# Fitting a nanobody to a strand and helix of HxsD

A protein surface that sets an exposed strand beside a charged helix poses a mixed chemical problem. Its backbone groups need hydrogen bonds, its nonpolar side chains need cover, and its charges need partners or water. This nanobody faced such a site on the His-Xaa-Ser system protein HxsD from an unclassified Polynucleobacter. Nothing was measured: the structures and outcomes all came from a prediction model.

Target sequence: MEVLLTFDATVYSADAIKKAAYRSINRFAVNIAKEGNEIKCSLTFKESATDPQIKTYLDEFKKEVLDQDLRESIKKETEGVRNLILAHTFSKTGLIKDE

Starting nanobody: QVQLVESGGGLVQAGGSLRLSCAASGRIYSIYSMGWFRQAQGKEREFVATIDFEQGVEYYTNSVKGRFTISRDDATNTVYLQMNSLKPEDTAIYYCAASPSTDKGGSRSARGYDYWGQGTQVTVSS

Predicted complex (target, then binder):
Amino acid sequence: MEVLLTFDATVYSADAIKKAAYRSINRFAVNIAKEGNEIKCSLTFKESATDPQIKTYLDEFKKEVLDQDLRESIKKETEGVRNLILAHTFSKTGLIKDE
Amino acid sequence: QVQLVESGGGLVQAGGSLRLSCAASGRIYSIYSMGWFRQAQGKEREFVATIDFEQGVEYYTNSVKGRFTISRDDATNTVYLQMNSLKPEDTAIYYCAASPSTDKGGSRSARGYDYWGQGTQVTVSS
Repeated sequence: MEVLLTFDATVYSADAIKKAAYRSINRFAVNIAKEGNEIKCSLTFKESATDPQIKTYLDEFKKEVLDQDLRESIKKETEGVRNLILAHTFSKTGLIKDE
Repeated sequence: QVQLVESGGGLVQAGGSLRLSCAASGRIYSIYSMGWFRQAQGKEREFVATIDFEQGVEYYTNSVKGRFTISRDDATNTVYLQMNSLKPEDTAIYYCAASPSTDKGGSRSARGYDYWGQGTQVTVSS
């Protein structure tokens, strides 16, 4: 069975969706296509997968996409602070040399 | 309580296209999914495609992958099945179905659907 999910590309990044898809590789195949402001995911399940299993896997995939997107946002926020700390440390090293 | 009216069936050559329509009327706010089943002569009714109204998730049987597209027009409460690259094996009576339950959304079983249309014949000639 094929399942088509559509994500808003202005809300979710393709990278977060790819990471979530990787974590699901033992459950279903994923084809990801960006079309304008939409990211379309085609999930292909084995014929042996039951309707309850497919529903469970879909719900878990959506939760994983949300989790990966949150992780990406936190990384970007902390990366900015980390880069500022590194620049400050590097500046202190240079100041020591100047003095 | 919910009436489903199908249209768009007919005779088409192999490789051709048809667009089926299913308009829902009545207590439409109680419907959580709509879709299409088909029944070829001498065969059991089989799942084709369905759409979950809550999430907009589309489900397709593997035999129609890449050829059929289900879509919804919220303004008219109409669900469409665009059928491209039709094959003789697609010949069947196509039934519109609707489910009042989120637990039954995406079901491949006809038992998951409480409301049914009268069916529209699709015939694909070789």

Numbering runs sequentially along each chain, without an antibody scheme. Each step mutated the template, meaning the best nanobody so far. Residues are the nanobody's unless assigned to the target.

At the start, E58 in CDR2 and Y60 in the framework made backbone hydrogen bonds to target strand residues L4 and E2. Framework residues F47 and N62 touched target M1, and R108 in CDR3 reached target D51 on the helix.

## Step 1: Q55W, Y59M, T102Q, S107H

This variant was a far poorer predicted binder. In CDR2, Q55 had hydrogen-bonded to target K62, and Y59 had covered target M1, V3 and L58. The CDR3 residues T102 and S107 had only grazed the helix. Losing either CDR2 interaction could have been costly, but the model found no reliable placement from which to judge.

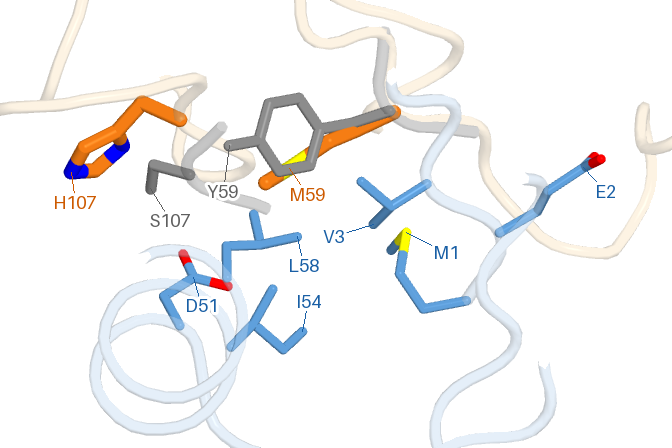
Y59M and S107H near target M1, V3, D51 and L58, with old side chains gray, new ones orange and target residues blue. Dashes in these pictures mark polar contacts in a single prediction; only those that persist from model to model count as bonds in the text.

## Step 2: V57I, G106Y, R108K

Predicted binding was much weaker, and the pose became uncertain. V57 in CDR2 had rested against target L5, while G106 in CDR3 had brushed target M1 and D51. R108 had touched target M1, formed a salt bridge with D51 and hydrogen-bonded to the A49 backbone. Lysine kept the charge but may have been unable to replace arginine's branched array of donors.

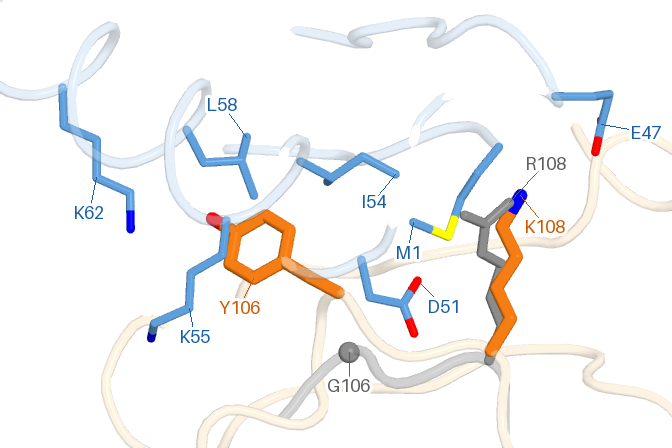
R108K and G106Y, laid onto the template pose, near target M1, E47 and D51.

## Step 3: M34T, E58T, G106Y

These mutations were predicted to weaken binding sharply. M34 in CDR1 had no lasting target contact, but usually points into a nanobody's core, so threonine may have disturbed the fold. E58 had paired with target L4 through backbone atoms that threonine retained. With no dependable pose, the cause stayed open.

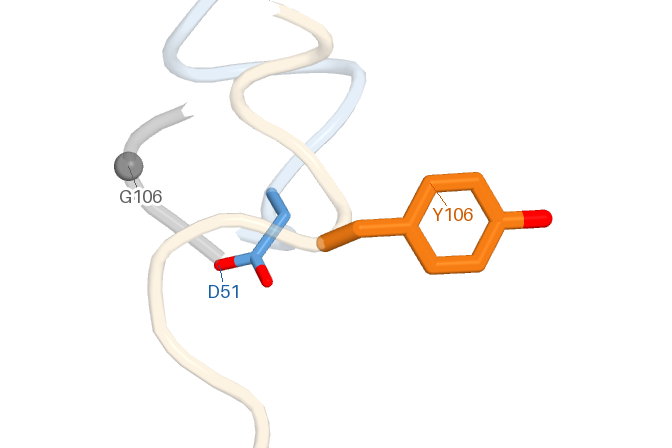
G106Y, laid onto the template pose, beside target D51.

## Step 4: Y59K, G106F, S109T

The variant was expected to be a much weaker binder, and its placement was unresolved. G106 and S109 had only skimmed target D51. Lysine at 59 replaced the ring covering target M1, V3 and L58 with a flexible, charged chain, plausibly a poor match for that nonpolar patch.

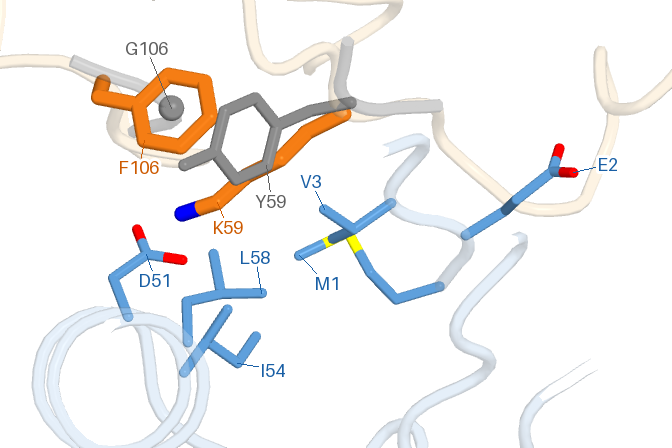
Y59K and G106F near target M1, V3, D51 and L58.

## Step 5: V57H, E58L, R108M

Predicted binding was again far weaker, with no trustworthy pose. Histidine put a polar ring where valine had met target L5, and leucine kept the backbone atoms that had faced target L4. Methionine could reproduce neither R108's salt bridge to target D51 nor its side-chain hydrogen bonding, a likely contributor to the loss.

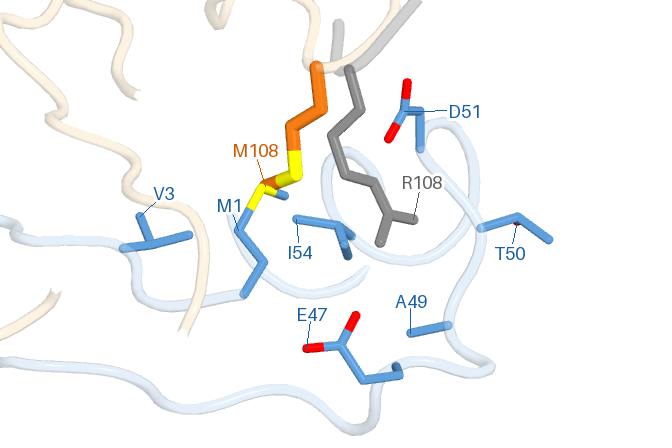
R108M, laid onto the template pose, near target M1, A49 and D51.

## Step 6: E58D, G106P, S107T

This was a poorer predicted binder, though by less than the preceding variants. Its pose was also doubtful. Aspartate shortened the side chain lying against target L4 and tends to disfavor strands. Proline restricted the CDR3 backbone next to position 107, near target D51. Either could have contributed.

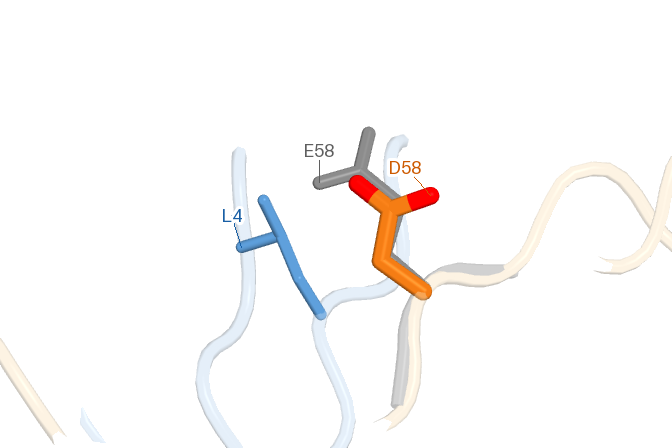
E58D beside target L4.

## Step 7: Y59R, G106T, S107H

The combination was predicted to weaken binding greatly and gave no settled complex. Only faint contacts were at stake at 106 and 107. Arginine at 59, like lysine earlier, brought charge to target M1, V3 and L58, where an aromatic ring had probably fitted better.

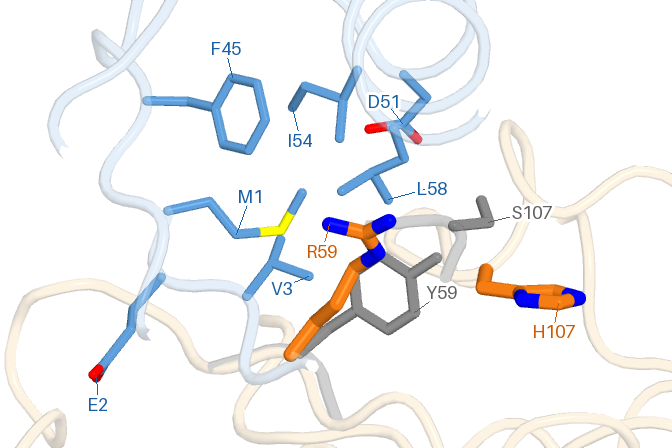
Y59R and S107H, laid onto the template pose, near target M1, V3, D51 and L58.

## Step 8: M34T, V57T, E58L

A far weaker binder was expected, in an uncertain orientation. Threonine preserved the shape of V57 but introduced a hydroxyl at the hydrophobic contact with target L5. Its effect could not be separated from the change facing target L4 or from the recurring M34T.

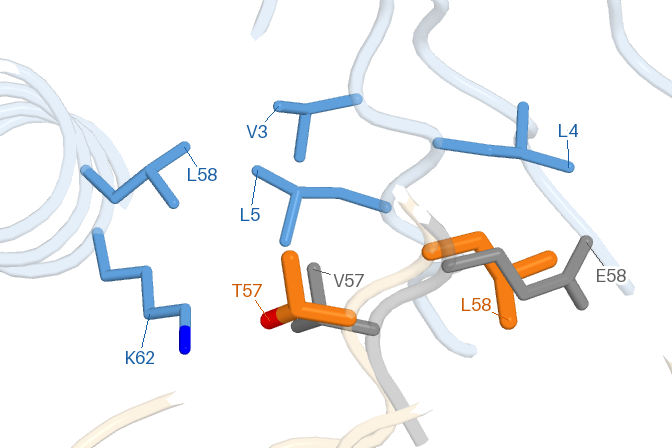
V57T and E58L, laid onto the template pose, near target L4, L5 and L58.

## Step 9: E58D, Y59D, G106A

Predicted binding was much weaker, and the model could not place the variant reliably. Alanine added only a methyl at 106. The aspartates altered the segment paired with target L4, and D59 offered a short, strongly hydrated acid to the greasy surface that tyrosine had covered.

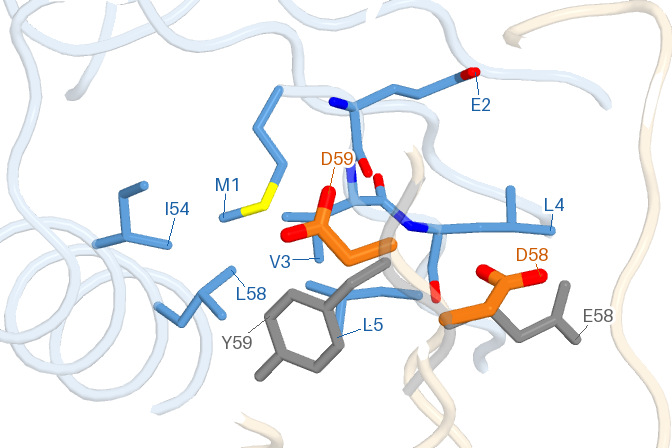
Y59D and E58D, laid onto the template pose, near target M1, V3, L4 and L58.

## Step 10: K104T, G105T, S107F

This variant was a better predicted binder and became the template. Where S107 had merely grazed target D51, F107 lay against target M1, D51, I54 and K55 and hydrogen-bonded to D51 through its backbone. Positions 104 and 105 had made no lasting contact. Now T105 met target P52 and T104 brushed target K55, while Y59 lost its contact with target M1.

The phenyl ring probably buried nonpolar surface between strand and helix, and removing K104 may have eased repulsion from target K55. No mutation was tested alone.

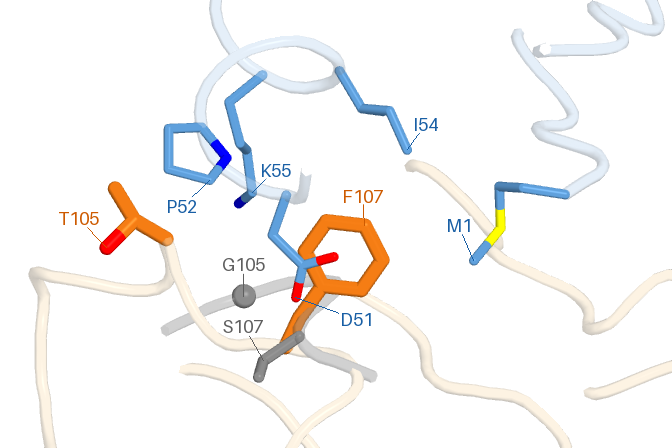
S107F and G105T near target M1, D51, P52, I54 and K55.

## Step 11: Y59M, F107V, R108G

Against the new template, predicted binding was far weaker and the pose unreliable. The mutations removed the ring over target V3 and L58, shrank the side chain spanning target M1 and I54, and eliminated the salt bridge to target D51. Their individual costs were unknown.

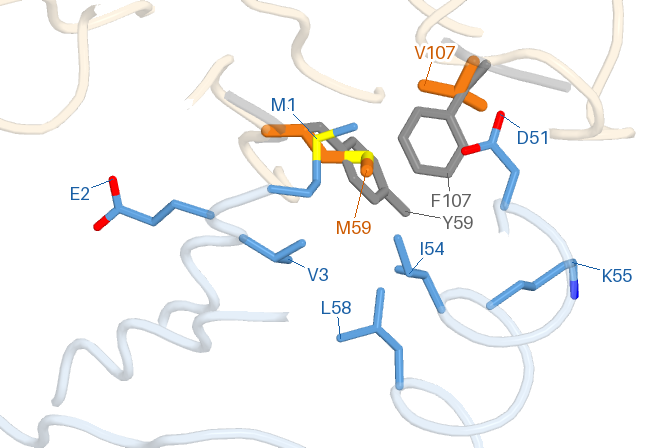
Y59M and F107V near target M1, V3, I54 and L58.

## Step 12: Y59F, T105S, S109G

Predicted binding was essentially unchanged, and the template was kept. F59 covered target V3 and L58 as tyrosine had, suggesting that the ring mattered more than the hydroxyl here. S105 made a lighter contact with target P52, and G109 still skimmed target D51.

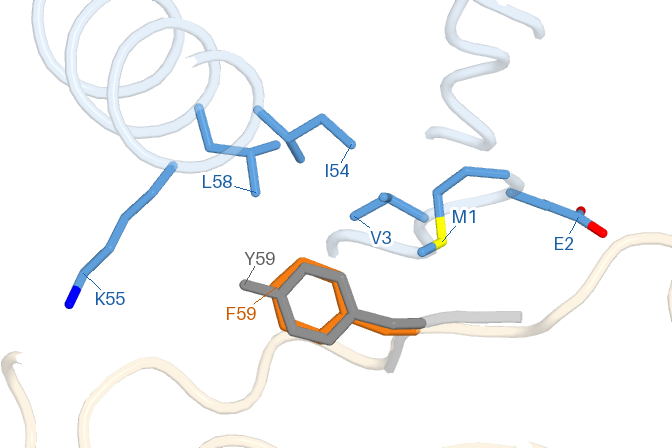
Y59F near target V3, K55 and L58.

## Step 13: I28T, T102E, G106N

These mutations were predicted to strengthen binding and were carried forward. T102 had no persistent contact in the template, whereas E102 formed a salt bridge with target K55. Y59 also hydrogen-bonded to that lysine and regained target M1. T28 in CDR1 stayed out of contact, and N106 remained marginal beside target D51. Charge pairing was the most visible explanation, although it was not isolated.

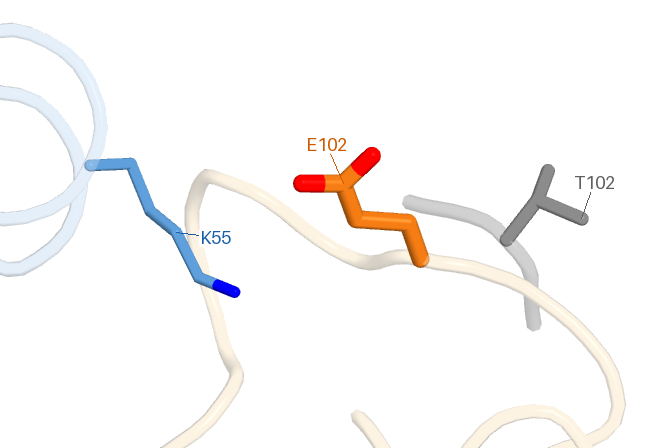
T102E beside target K55.

## Step 14: Q55D, S101N, A110L, G112L

The result was expected to be a stronger binder and replaced the template. D55 turned glutamine's neutral hydrogen bond with target K62 into a salt bridge. The three CDR3 positions made no consistent target contact before or after, but may have reshaped the loop.

Elsewhere, D52 gained a salt bridge and T104 a hydrogen bond to target K55. V57 reached target L58, and Y59 again left target M1. Better pairing of the helix lysines plausibly contributed to the gain.

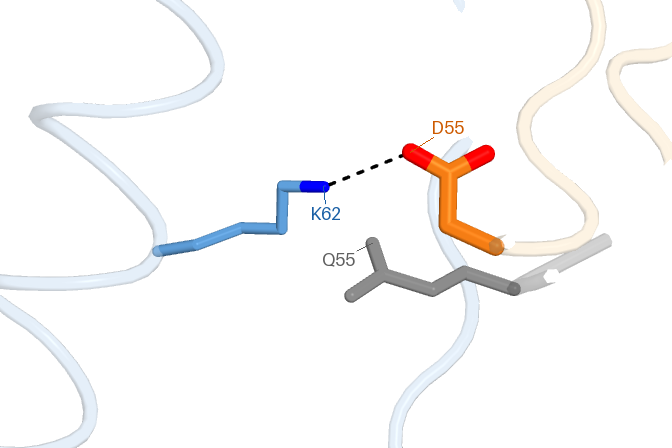
Q55D beside target K62.

## Step 15: D52E, E54G, E58L, R111K

This variant was a comparable predicted binder and was not adopted. E52 kept the salt bridge to target K55, T104 added a backbone hydrogen bond to it, and positions 54 and 111 stayed out of contact. L58 preserved both packing and backbone pairing with target L4, suggesting that E58L alone had not caused the losses in steps 5 and 8.

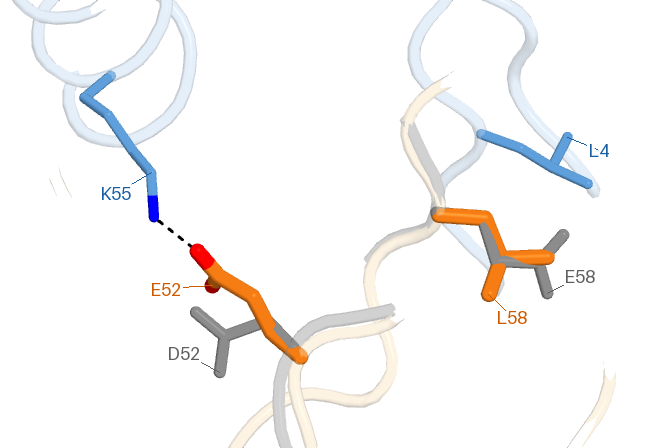
E58L and D52E beside target L4 and K55.

## Step 16: E58M, T104D, T105W, F107K

Predicted binding became far weaker, leaving no credible pose. Given the tolerance for leucine at 58, the CDR3 changes were likelier causes. They replaced the threonine bonded to target K55, added bulk at target P52, and put a positive charge where F107 had lain against target I54 and K55.

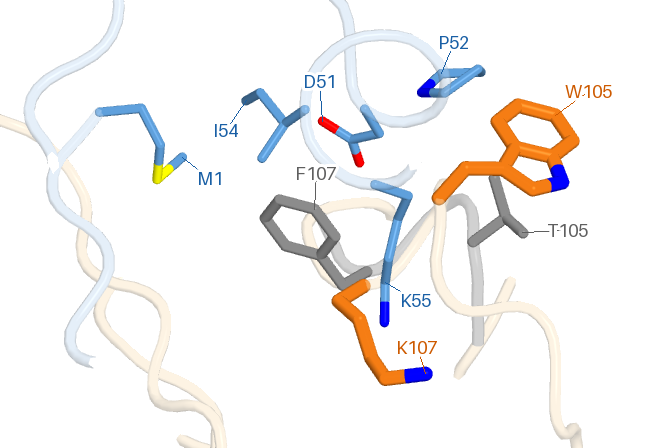
T105W and F107K, laid onto the template pose, near target P52, I54 and K55.

## Step 17: F107N, R108E, S109W

This was a much poorer predicted binder with an unresolved pose. Asparagine gave up the aromatic contact with target M1 and I54, and tryptophan greatly enlarged a peripheral residue. Glutamate at 108 reversed the charge facing target D51, probably turning attraction into repulsion.

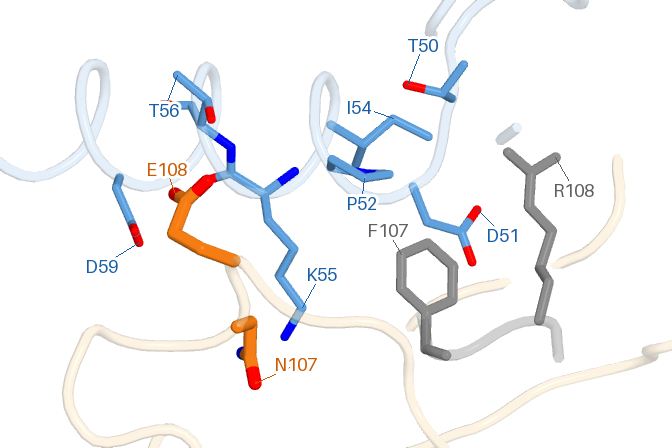
R108E and F107N, laid onto the template pose, near target D51, I54 and K55.

## Step 18: V57I, E58S, N106Y

These mutations left predicted binding about the same, so the template stood. I57 kept target L5 and L58 and added K62, while Y106 firmed up a faint contact with target P52. S58 lost its packing against target L4 but retained the backbone bond. Tolerance of I57 and Y106 pointed toward R108K as the liability in step 2, although the templates differed.

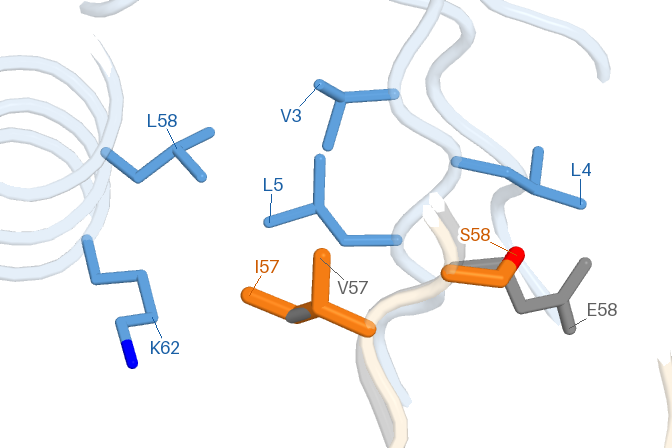
V57I and E58S near target L4, L5, L58 and K62.

## Step 19: D55Y, N106K, S109E

The variant was expected to bind much more weakly, and its placement was uncertain. Tyrosine removed the counter-charge for target K62. Two lightly engaged positions also became charged, with E109 possibly repelled by target D51.

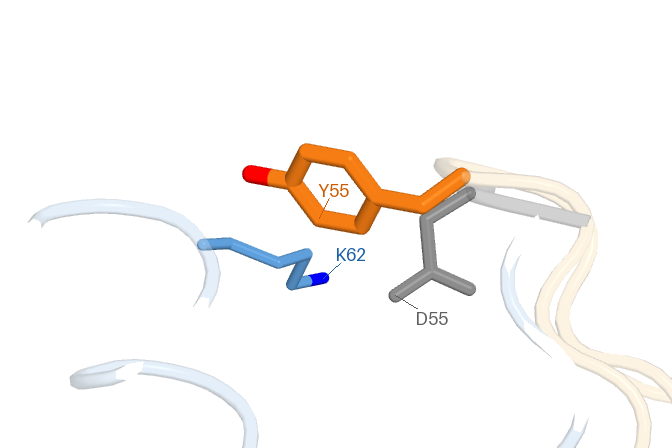
D55Y beside target K62.

## What the predictions favored at this site

The best design came from step 14 and combined the mutations of steps 10, 13 and 14. It was a far better predicted binder than the start, with a confidently modelled interface.

Final nanobody: QVQLVESGGGLVQAGGSLRLSCAASGRTYSIYSMGWFRQAQGKEREFVATIDFEDGVEYYTNSVKGRFTISRDDATNTVYLQMNSLKPEDTAIYYCAASPNEDTTNFRSLRLYDYWGQGTQVTVSS

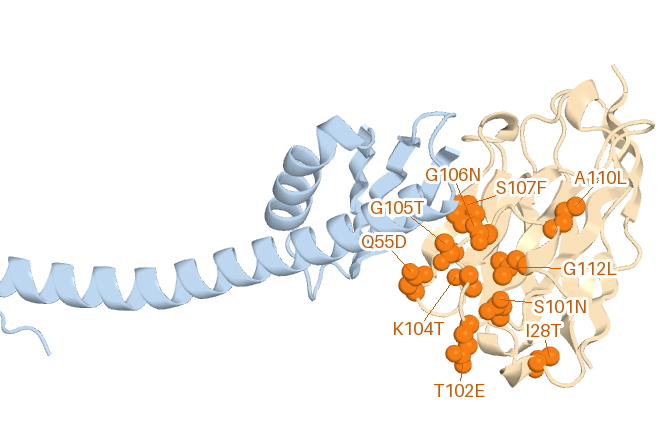
The final complex, with the target pale blue, the nanobody pale orange and side chains that differ from the start as orange spheres.

Along the target strand, the predictions favored backbone pairing from positions 58 and 60, with some freedom of side chain at 58. Framework residues F47 and N62 at target M1, and K65 at target E2 and T44, supported this arrangement but were never varied. The nonpolar patch suited valine or isoleucine at 57, tyrosine or phenylalanine at 59, and phenylalanine at 107.

On the helix, the predictions favored complementary charge: arginine at 108 for target D51, aspartate at 55 for target K62, and either acid at 52 for target K55. Y59 and T104 added hydrogen bonds to that lysine, and a small residue at 105 sat beside target P52. E102 arrived with a predicted gain, but its salt bridge was not among the final contacts.

The changes to avoid were loss of the ring at 59 or 107, any replacement of R108, bulky aromatics at 55, and M34T. Each appeared only in much poorer predicted binders, though always alongside other mutations.